Side-chain replacements in a nanobody against a putative Se/S carrier protein

The target, a putative Se/S carrier protein-like domain-containing protein from Peptococcaceae (possibly just one domain of it): MVEQEFYVISFESTHYAIMTEKKLKEKFPVDMVPTPRCITASCGLSLKIHADLIQDVIRELKAANLDVKMFNLYVIKRTPQGDEARKIDWQ

The starting nanobody, numbered sequentially rather than by an antibody scheme: DVQLVESGGGLVQAGGSLRVSCAASGRTSSISAMGWFRQAPGKEREFVAAIYWSIGYPYYADSVKGRFTISRDSAKNTVYLQMNSLKPEDTAVYYCAARLRLRSSSDITDPDYYYWGQGTQVTVSS

Predicted complex (target, then binder):
């Protein structure tokens, strides 16, 4: 049940992706991955977030005062027809 | 629902060690983290340690870092707290708590976990 979904943070620039990775790695084991092709984003790098961590990661992003327009959060569902992305309203 | 049963509490001399355990049963597949909180007489319940369940990533309160180690055995749905170099101020009832995925808006250190055990007494004598 749980393994059918995972979360990614996409970014509008490579600099923001790297900055956010450094910030989150202070507290969480996050992985930089190629942006899934089911997502439209300016930067080809994304952060993969385990489902157990996502609520705490969102809280950290809000507390860090990061520019909200520079990233988006998605849940990725694996389906027989391929991966599907749904944008999460985290604000 | 989830049931949590703590064990392993007791009386120990200052400087000593004690290991407490918490076994989870029931519908445990939705647990995102398990943790330990403690409450001394006349004090509010405070965070001690927690572990993100599927990845085994631990967090500790500053007051216990370097002395306590949280771990889990996923096959037994059990979390452990190894407490070393115990001090009289560690005396408290230790509560196991389980946090559900997508059901909490609070920090992992906040005592708003969904399920709680009944607690186990740890007493550290000087």
């Amino acid at each position: 049940m749980v393994e059918q979904e995972f979360y990614v943070i996409s970014f509008e620039s490579t600099h923001y992706a790297i900055m956010t990775e450094k910030k989150l790695k202070e507290k969480f084991p996050v992985d930089m991955v190629p942006t899934p092709r089911c997502i439209t984003a300016s930067c080809g790098l994304s952060l993969k977030i385990h489902a157990d961590l996502i609520q705490d990661v969102i809280r950290e992003l809000k507390a860090a005062n990061l520019d909200v327009k520079m990233f988006n959060l998605y849940v990725i569902k694996r389906t027989p027809q391929g991966d599907e992305a749904r944008k999460i309203d985290w604000q | 629902d989830v049931q949590l049963v703590e064990s392993g509490g007791g009386l120990v001399q200052a400087g000593g060690s004690l290991r407490v355990s918490c076994a989870a049963s029931g519908r445990t597949s939705s647990i995102s983290a398990m943790g330990w909180f403690r409450q001394a007489p006349g004090k509010e319940r405070e965070f001690v340690a927690a572990i993100y369940w599927s990845i085994g990533y631990p967090y500790y309160a500053d007051s216990v870092k370097g002395r306590f180690t949280i771990s889990r055995d996923s096959a037994k749905n059990t979390v452990y707290l190894q407490m070393n170099s115990l001090k009289p101020e560690d005396t408290a009832v230790y509560y196991c708590a389980a946090r559900l995925r997508l059901r909490s808006s609070s920090d992992i250190t906040d005592p708003d976990y969904y399920y709680w055990g009944q607690g186990t007494q740890v007493t550290v004598s000087s």

The target's site included a helical stretch from Ala51 to Arg59, strand residues such as Tyr7, Val75 and Arg86, helical Lys27, and loop residues such as Pro29, His50, Ile88 and Trp90. All structures here were computed, and every effect on binding was a call based on how a model judged the interface, with nothing measured. Each variant was built on the best design up to that point, the working design.

1. Tyr57→Ser + Tyr59→Phe changed the nanobody's CDR2. Neither tyrosine had dependable contacts, because the starting design could not be placed reliably on the target. Per the model, the pair probably lowered affinity. The variant had no settled position either, so contacts offered no explanation, and the starting design stayed.

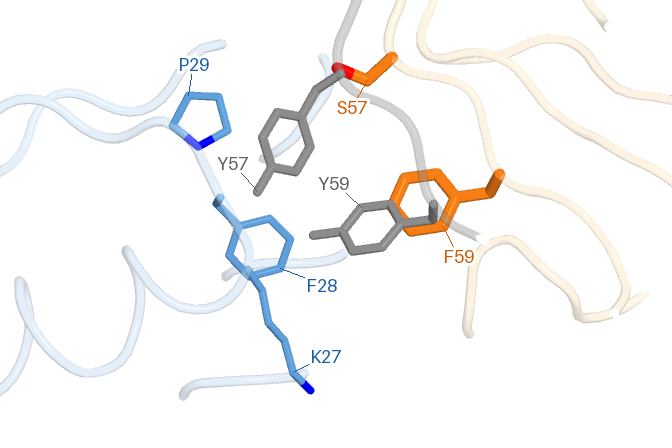
Tyr57→Ser + Tyr59→Phe near target Lys27, Phe28 and Pro29, with old side chains gray, new ones orange and target residues blue. In every panel, a dashed line is a polar contact in that particular model; only those that persist from model to model count as bonds in the text.

2. Tyr59→Leu + Leu102→Tyr altered CDR2 and CDR3 positions whose partners were likewise unknown. Predicted affinity came out ahead, and this became the working design. A credible complex emerged, in which Tyr102 hydrogen-bonded to target Tyr7 and lay against that ring, Ile54 and Gln55, while Leu59 only grazed target Lys27. Tyrosine's broad ring and hydroxyl plausibly suited this partly polar patch, though neither replacement was tested alone.

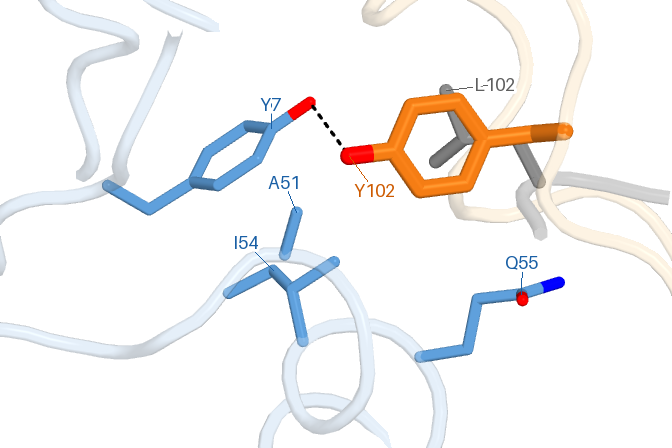
Leu102→Tyr with target Tyr7, Ala51, Ile54 and Gln55.

3. Asp112→Ile replaced a CDR3 residue that hydrogen-bonded to target Gln55 and formed a salt bridge with Arg59, while sitting near the like-charged Asp56. Predicted recognition of the target improved, and the replacement was kept. Ile112 rested against Gln55 and Arg59, and the backbone of nanobody Ile108 and Asp110 gained hydrogen bonds to Arg59. Nanobody Arg99 also no longer sat close to that arginine. Less repulsion and added nonpolar contact apparently outweighed the lost polar bonds.

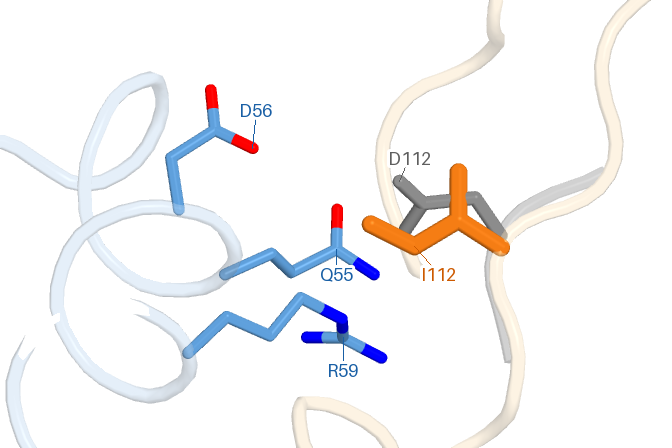
Asp112→Ile with target Gln55, Asp56 and Arg59.

4. Ser105→Ala + Ile112→Asp were both in CDR3, where Ser105 touched target Tyr7 and Val75 and hydrogen-bonded to Arg86, and Ile112 leaned on Gln55 and Arg59. The target was expected to be bound worse than by the working design. Ala105 kept the packing without the hydrogen bond. Asp112 regained its salt bridge, but the like-charge pairings returned and the backbone bonds to Arg59 disappeared, consistent with variant 3.

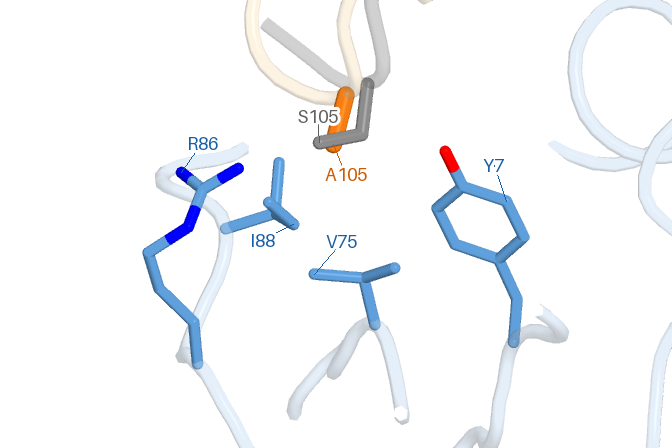
Ser105→Ala with target Tyr7, Val75, Arg86 and Ile88.

5. Ser105→Thr + Ile112→Asp revisited the serine bonded to target Arg86 and the isoleucine lying on Gln55 and Arg59. The model indicated that affinity probably fell. Thr105 preserved the Arg86 bond but lost Val75, and nanobody Ile108 came away from target Tyr7. Asp112 again sat near Asp56, making it the likelier shared cause in this variant and the previous one.

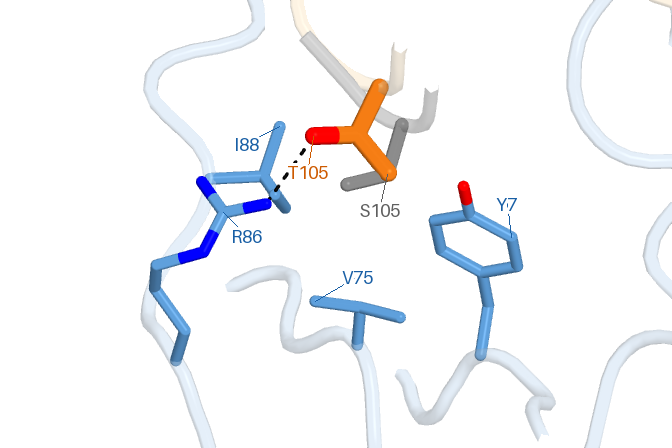
Ser105→Thr with target Tyr7, Val75, Arg86 and Ile88.

6. Ser105→Ala + Asp110→Glu removed the hydroxyl bonded to target Arg86 and lengthened a CDR3 residue whose backbone bonded to Arg59. Computed affinity came out about even, so the working design stood. Ala105 still met Tyr7 and Val75, and Glu110 retained the backbone bond, which presumably depended little on side-chain length.

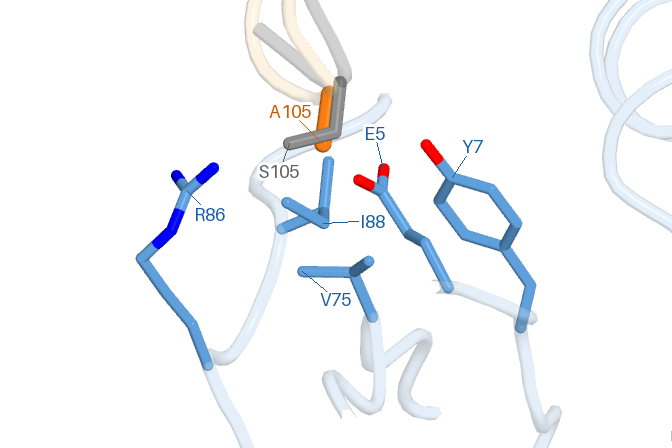
Ser105→Ala with target Glu5, Tyr7, Val75 and Arg86.

7. Tyr57→Trp enlarged the CDR2 ring that sat against target Pro29. Modelled recognition was roughly equal to that of the working design, and tyrosine stayed. Trp57 kept the proline contact and added a hydrogen bond to the backbone of Lys27. Aromatic rings stack well on proline, and either seemed adequate here.

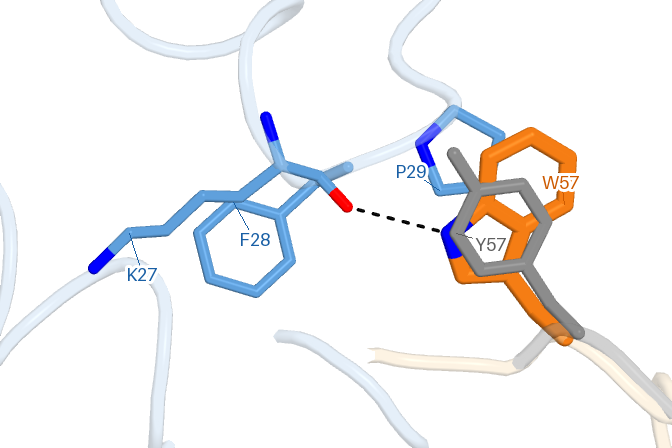
Tyr57→Trp with target Lys27, Phe28 and Pro29.

8. Tyr52→Glu + Leu100→Phe changed a CDR2 tyrosine that lay across target Asp52, Leu53 and Asp56, hydrogen-bonding to the last, and a CDR3 leucine that just brushed Gln55. The target was predicted to be bound far worse, and the model could no longer place the nanobody reliably. Trading a well-seated ring for a carboxylate beside aspartates was a plausible cause, although the bulkier Phe100 may have contributed.

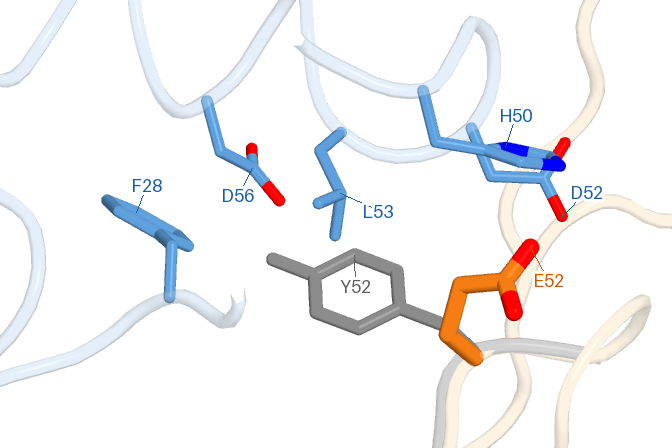
Tyr52→Glu, laid onto the earlier design's pose, with target Asp52, Leu53 and Asp56.

9. Ile112→Ala shortened the side chain resting on target Gln55 and Arg59. According to the model, this probably reduced affinity. Ala112 hardly reached either residue, the backbone bonds to Arg59 vanished, and nanobody Arg99 again approached that arginine. Avoiding a negative charge was evidently not enough, and isoleucine's bulk seemed to matter too.

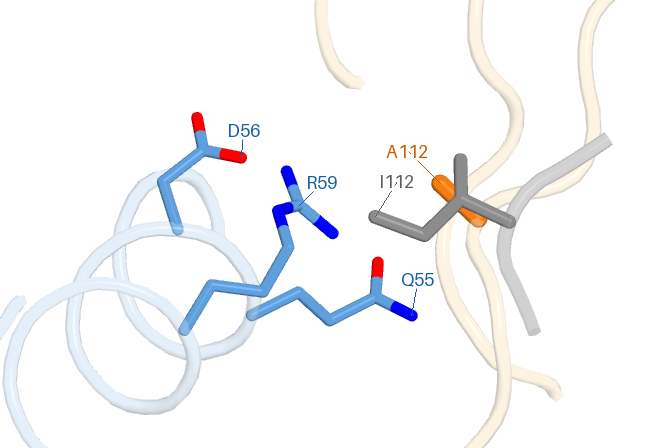
Ile112→Ala with target Gln55, Asp56 and Arg59.

10. Ser32→Asn + Tyr57→His changed a CDR1 serine in faint contact with target Asp52 and the CDR2 ring on Pro29. Predicted affinity came out ahead, and both were carried forward. Asn32 hydrogen-bonded to the side chain and backbone of Asp52, while His57 kept Pro29 and bonded to the Lys27 backbone. Nanobody Tyr102 gained a bond to the backbone of target Ala51, although Ser54 and Arg99 lost theirs to target Asp52. The new polar contacts may have helped, but the two replacements could not be credited separately.

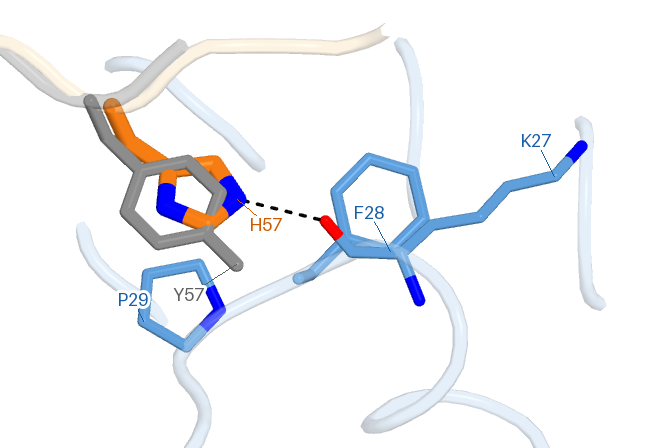
Tyr57→His with target Lys27, Phe28 and Pro29.

11. Ser105→Ala, now alone, changed the serine touching target Tyr7 and Val75 and bonded to Arg86. Predicted recognition matched the working design, which kept serine. Alanine held the packing and lost only the hydrogen bond. That bond therefore looked dispensable, pointing to Asp112 as the problem in variant 4.

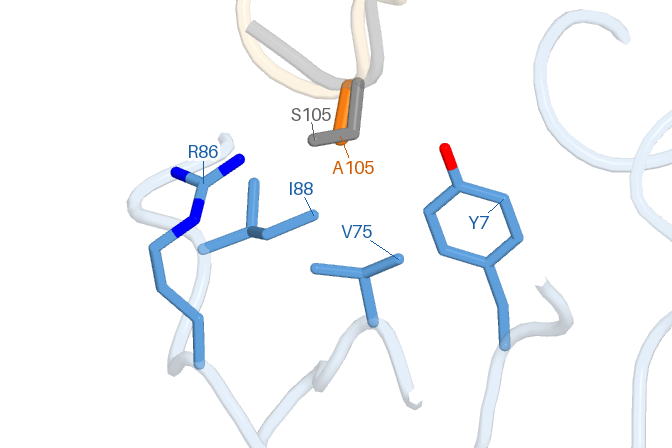
Ser105→Ala with target Tyr7, Val75, Arg86 and Ile88.

12. Asn32→Tyr put a ring in place of the amide that hydrogen-bonded to target Asp52. Binding was expected to be far worse than with the working design. No trustworthy complex remained to inspect, but the ring may have been too large for the space beside Asp52.

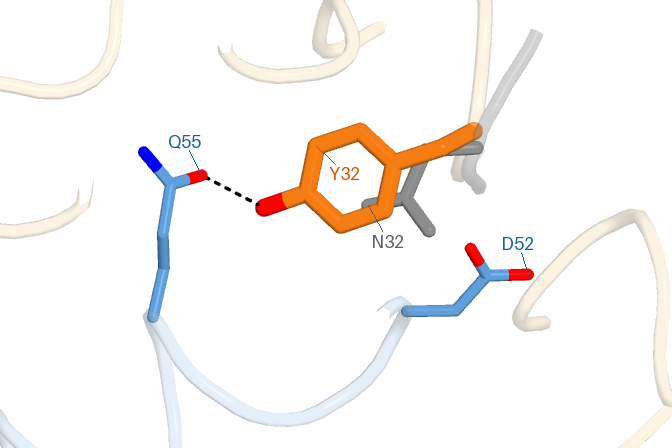
Asn32→Tyr with target Asp52 and Gln55.

13. Ser54→Arg replaced a CDR2 residue that scarcely touched target Asp52. Per the model, it probably boosted affinity, and it joined the working design. Arg54 formed a salt bridge with Asp52. A long, positive side chain apparently turned a marginal contact into a useful charge pair.

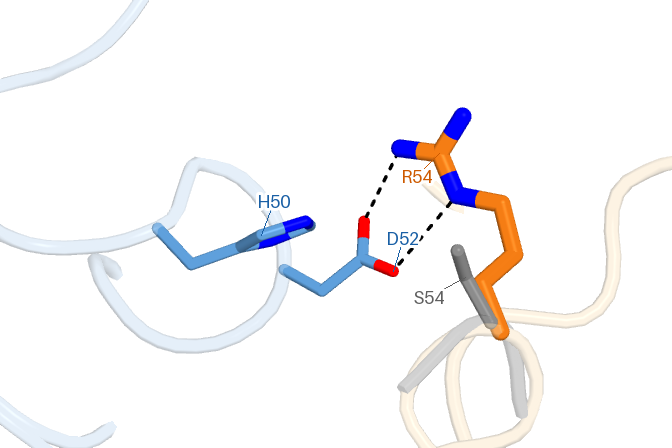
Ser54→Arg with target His50 and Asp52.

14. His57→Tyr + Ile112→Asp reverted the histidine touching target Pro29 and the Lys27 backbone, and the isoleucine now resting on Gln55. Computed affinity came out behind the working design. Tyr57 preserved the histidine's contacts and added Phe28, whereas Asp112 brought back the like-charge pairings along with its Arg59 salt bridge. Given its history, the aspartate was the stronger suspect.

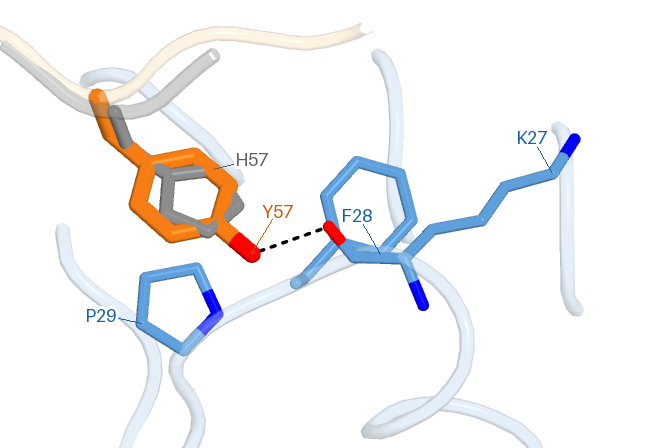
His57→Tyr with target Lys27, Phe28 and Pro29.

15. Asn32→Lys placed a positive charge where asparagine bonded to the backbone of target Asp52. Modelled recognition was far poorer. Lys32 found no stable partner despite the nearby acid, and nanobody Tyr102 lost its hold on target Tyr7 and its bond to Ala51. Like tyrosine, lysine may have been too long here, disturbing CDR3.

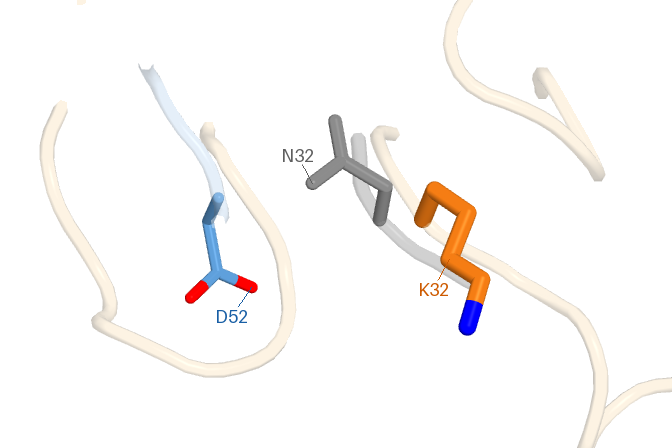
Asn32→Lys with target Asp52.

16. Arg54→Thr + Ile55→Val changed the CDR2 arginine paired with target Asp52 and the adjacent isoleucine, which lay against His50 and Leu53. The target was predicted to be bound far worse. Both new residues touched His50 and hydrogen-bonded to Asp52, but the salt bridge and this pair's Leu53 contact were gone, and nanobody Tyr102 left target Ala51. Those losses probably outweighed the added hydrogen bonds, though their separate shares were unknown.

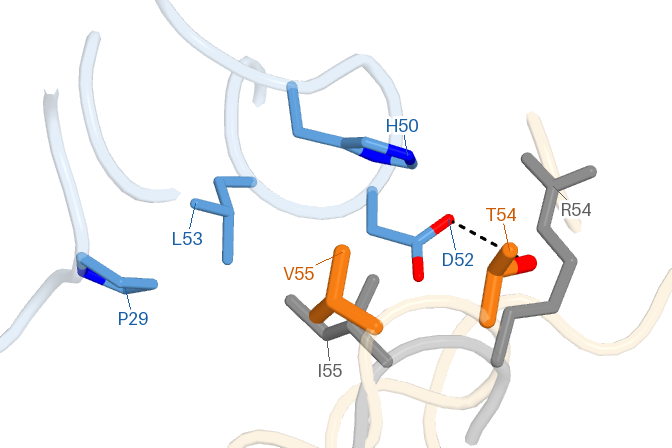
Arg54→Thr + Ile55→Val with target Pro29, His50, Asp52 and Leu53.

17. Thr109→Ala trimmed a CDR3 residue that sat against target Trp90. The model suggested that affinity was probably unchanged, and threonine stayed. Ala109 still reached Trp90, and its backbone hydrogen-bonded to Arg59, so a methyl group appeared sufficient.

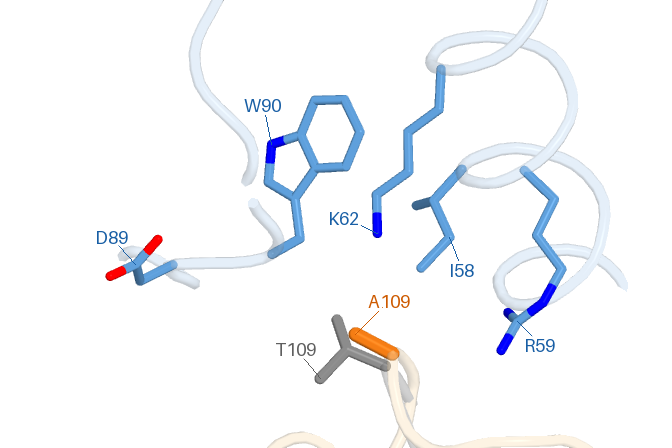
Thr109→Ala with target Ile58, Arg59 and Trp90.

18. Asn32→Leu swapped the amide bonded to the backbone of target Asp52 for a nonpolar group of similar size. Predicted affinity came out level, and asparagine was retained. Leu32 nestled against Asp52, and nanobody Arg101 gained a salt bridge to it, perhaps compensating for the lost bond. Alongside the tyrosine and lysine variants, this suggested that size mattered more than polarity.

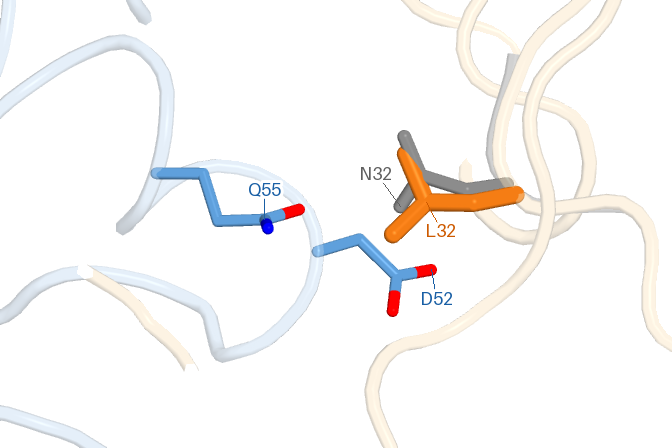
Asn32→Leu with target Asp52 and Gln55.

19. Leu59→Glu + Ile108→Val changed the CDR2 leucine now lying along target Lys27 and the CDR3 isoleucine seated among Tyr7, Ile54, Ile58 and Ile88. Predicted recognition was poorer than in the working design. Glu59 only skimmed Lys27, forming no salt bridge, and Val108 fell short of Ile88. Either loss of nonpolar contact could have been responsible.

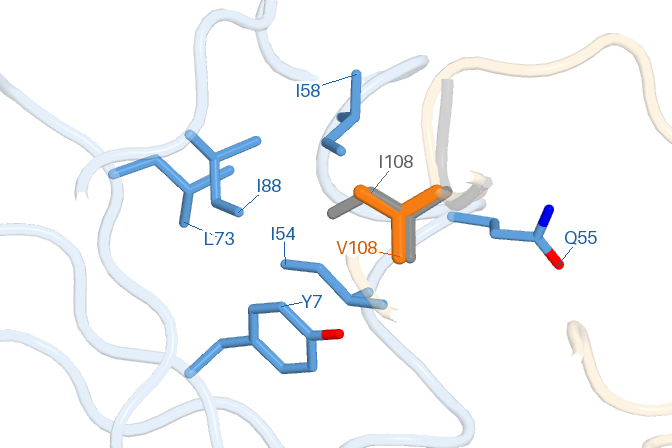
Ile108→Val with target Tyr7, Ile54, Ile58 and Ile88.

The best design overall was variant 13, carrying Ser32→Asn + Ser54→Arg + Tyr57→His + Tyr59→Leu + Leu102→Tyr + Asp112→Ile. It had a confidently modelled interface and was predicted to bind far better than the starting nanobody.

Its sequence: DVQLVESGGGLVQAGGSLRVSCAASGRTSSINAMGWFRQAPGKEREFVAAIYWRIGHPLYADSVKGRFTISRDSAKNTVYLQMNSLKPEDTAVYYCAARLRYRSSSDITDPIYYYWGQGTQVTVSS

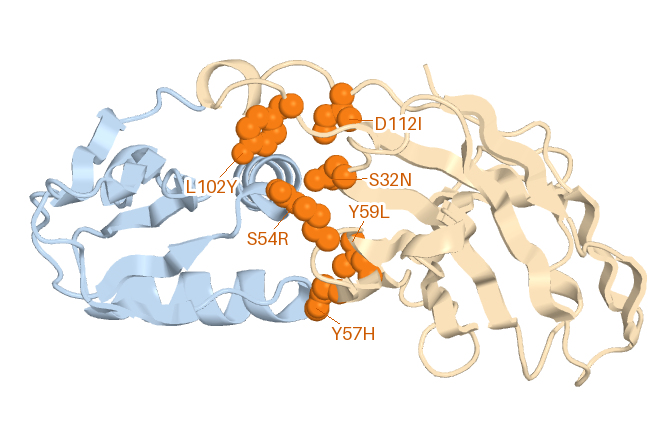
The whole final complex, with the target pale blue, the nanobody pale orange and side chains that differ from the start as orange spheres.

On the target's helical face, the predictions favored arginine at nanobody position 54 to pair with target Asp52, and a sizeable nonpolar residue at 112 against Gln55. The nanobody's Tyr52, Ile55 and Arg99 covered target His50, Leu53 and Asp56, with Arg99 salt-bridged to that aspartate. Nanobody Tyr102 and Ile108 filled the patch around target Tyr7 and Ile54, and Leu59 lay along Lys27. Support for these last six residues came from contacts or paired replacements, so it was less direct.

Elsewhere in the nanobody, the predictions favored a compact, neutral side chain at 32, accepted different aromatic rings at 57 against target Pro29, and tolerated alanine at 105 and 109. They disfavored long or bulky residues at 32, aspartate or alanine at 112, and the pairs that shortened 54 and 55 or weakened packing at 59 and 108. Variants that put an acid near target Asp52 or Asp56 were consistently predicted to bind worse, even when they gained a salt bridge to Arg59.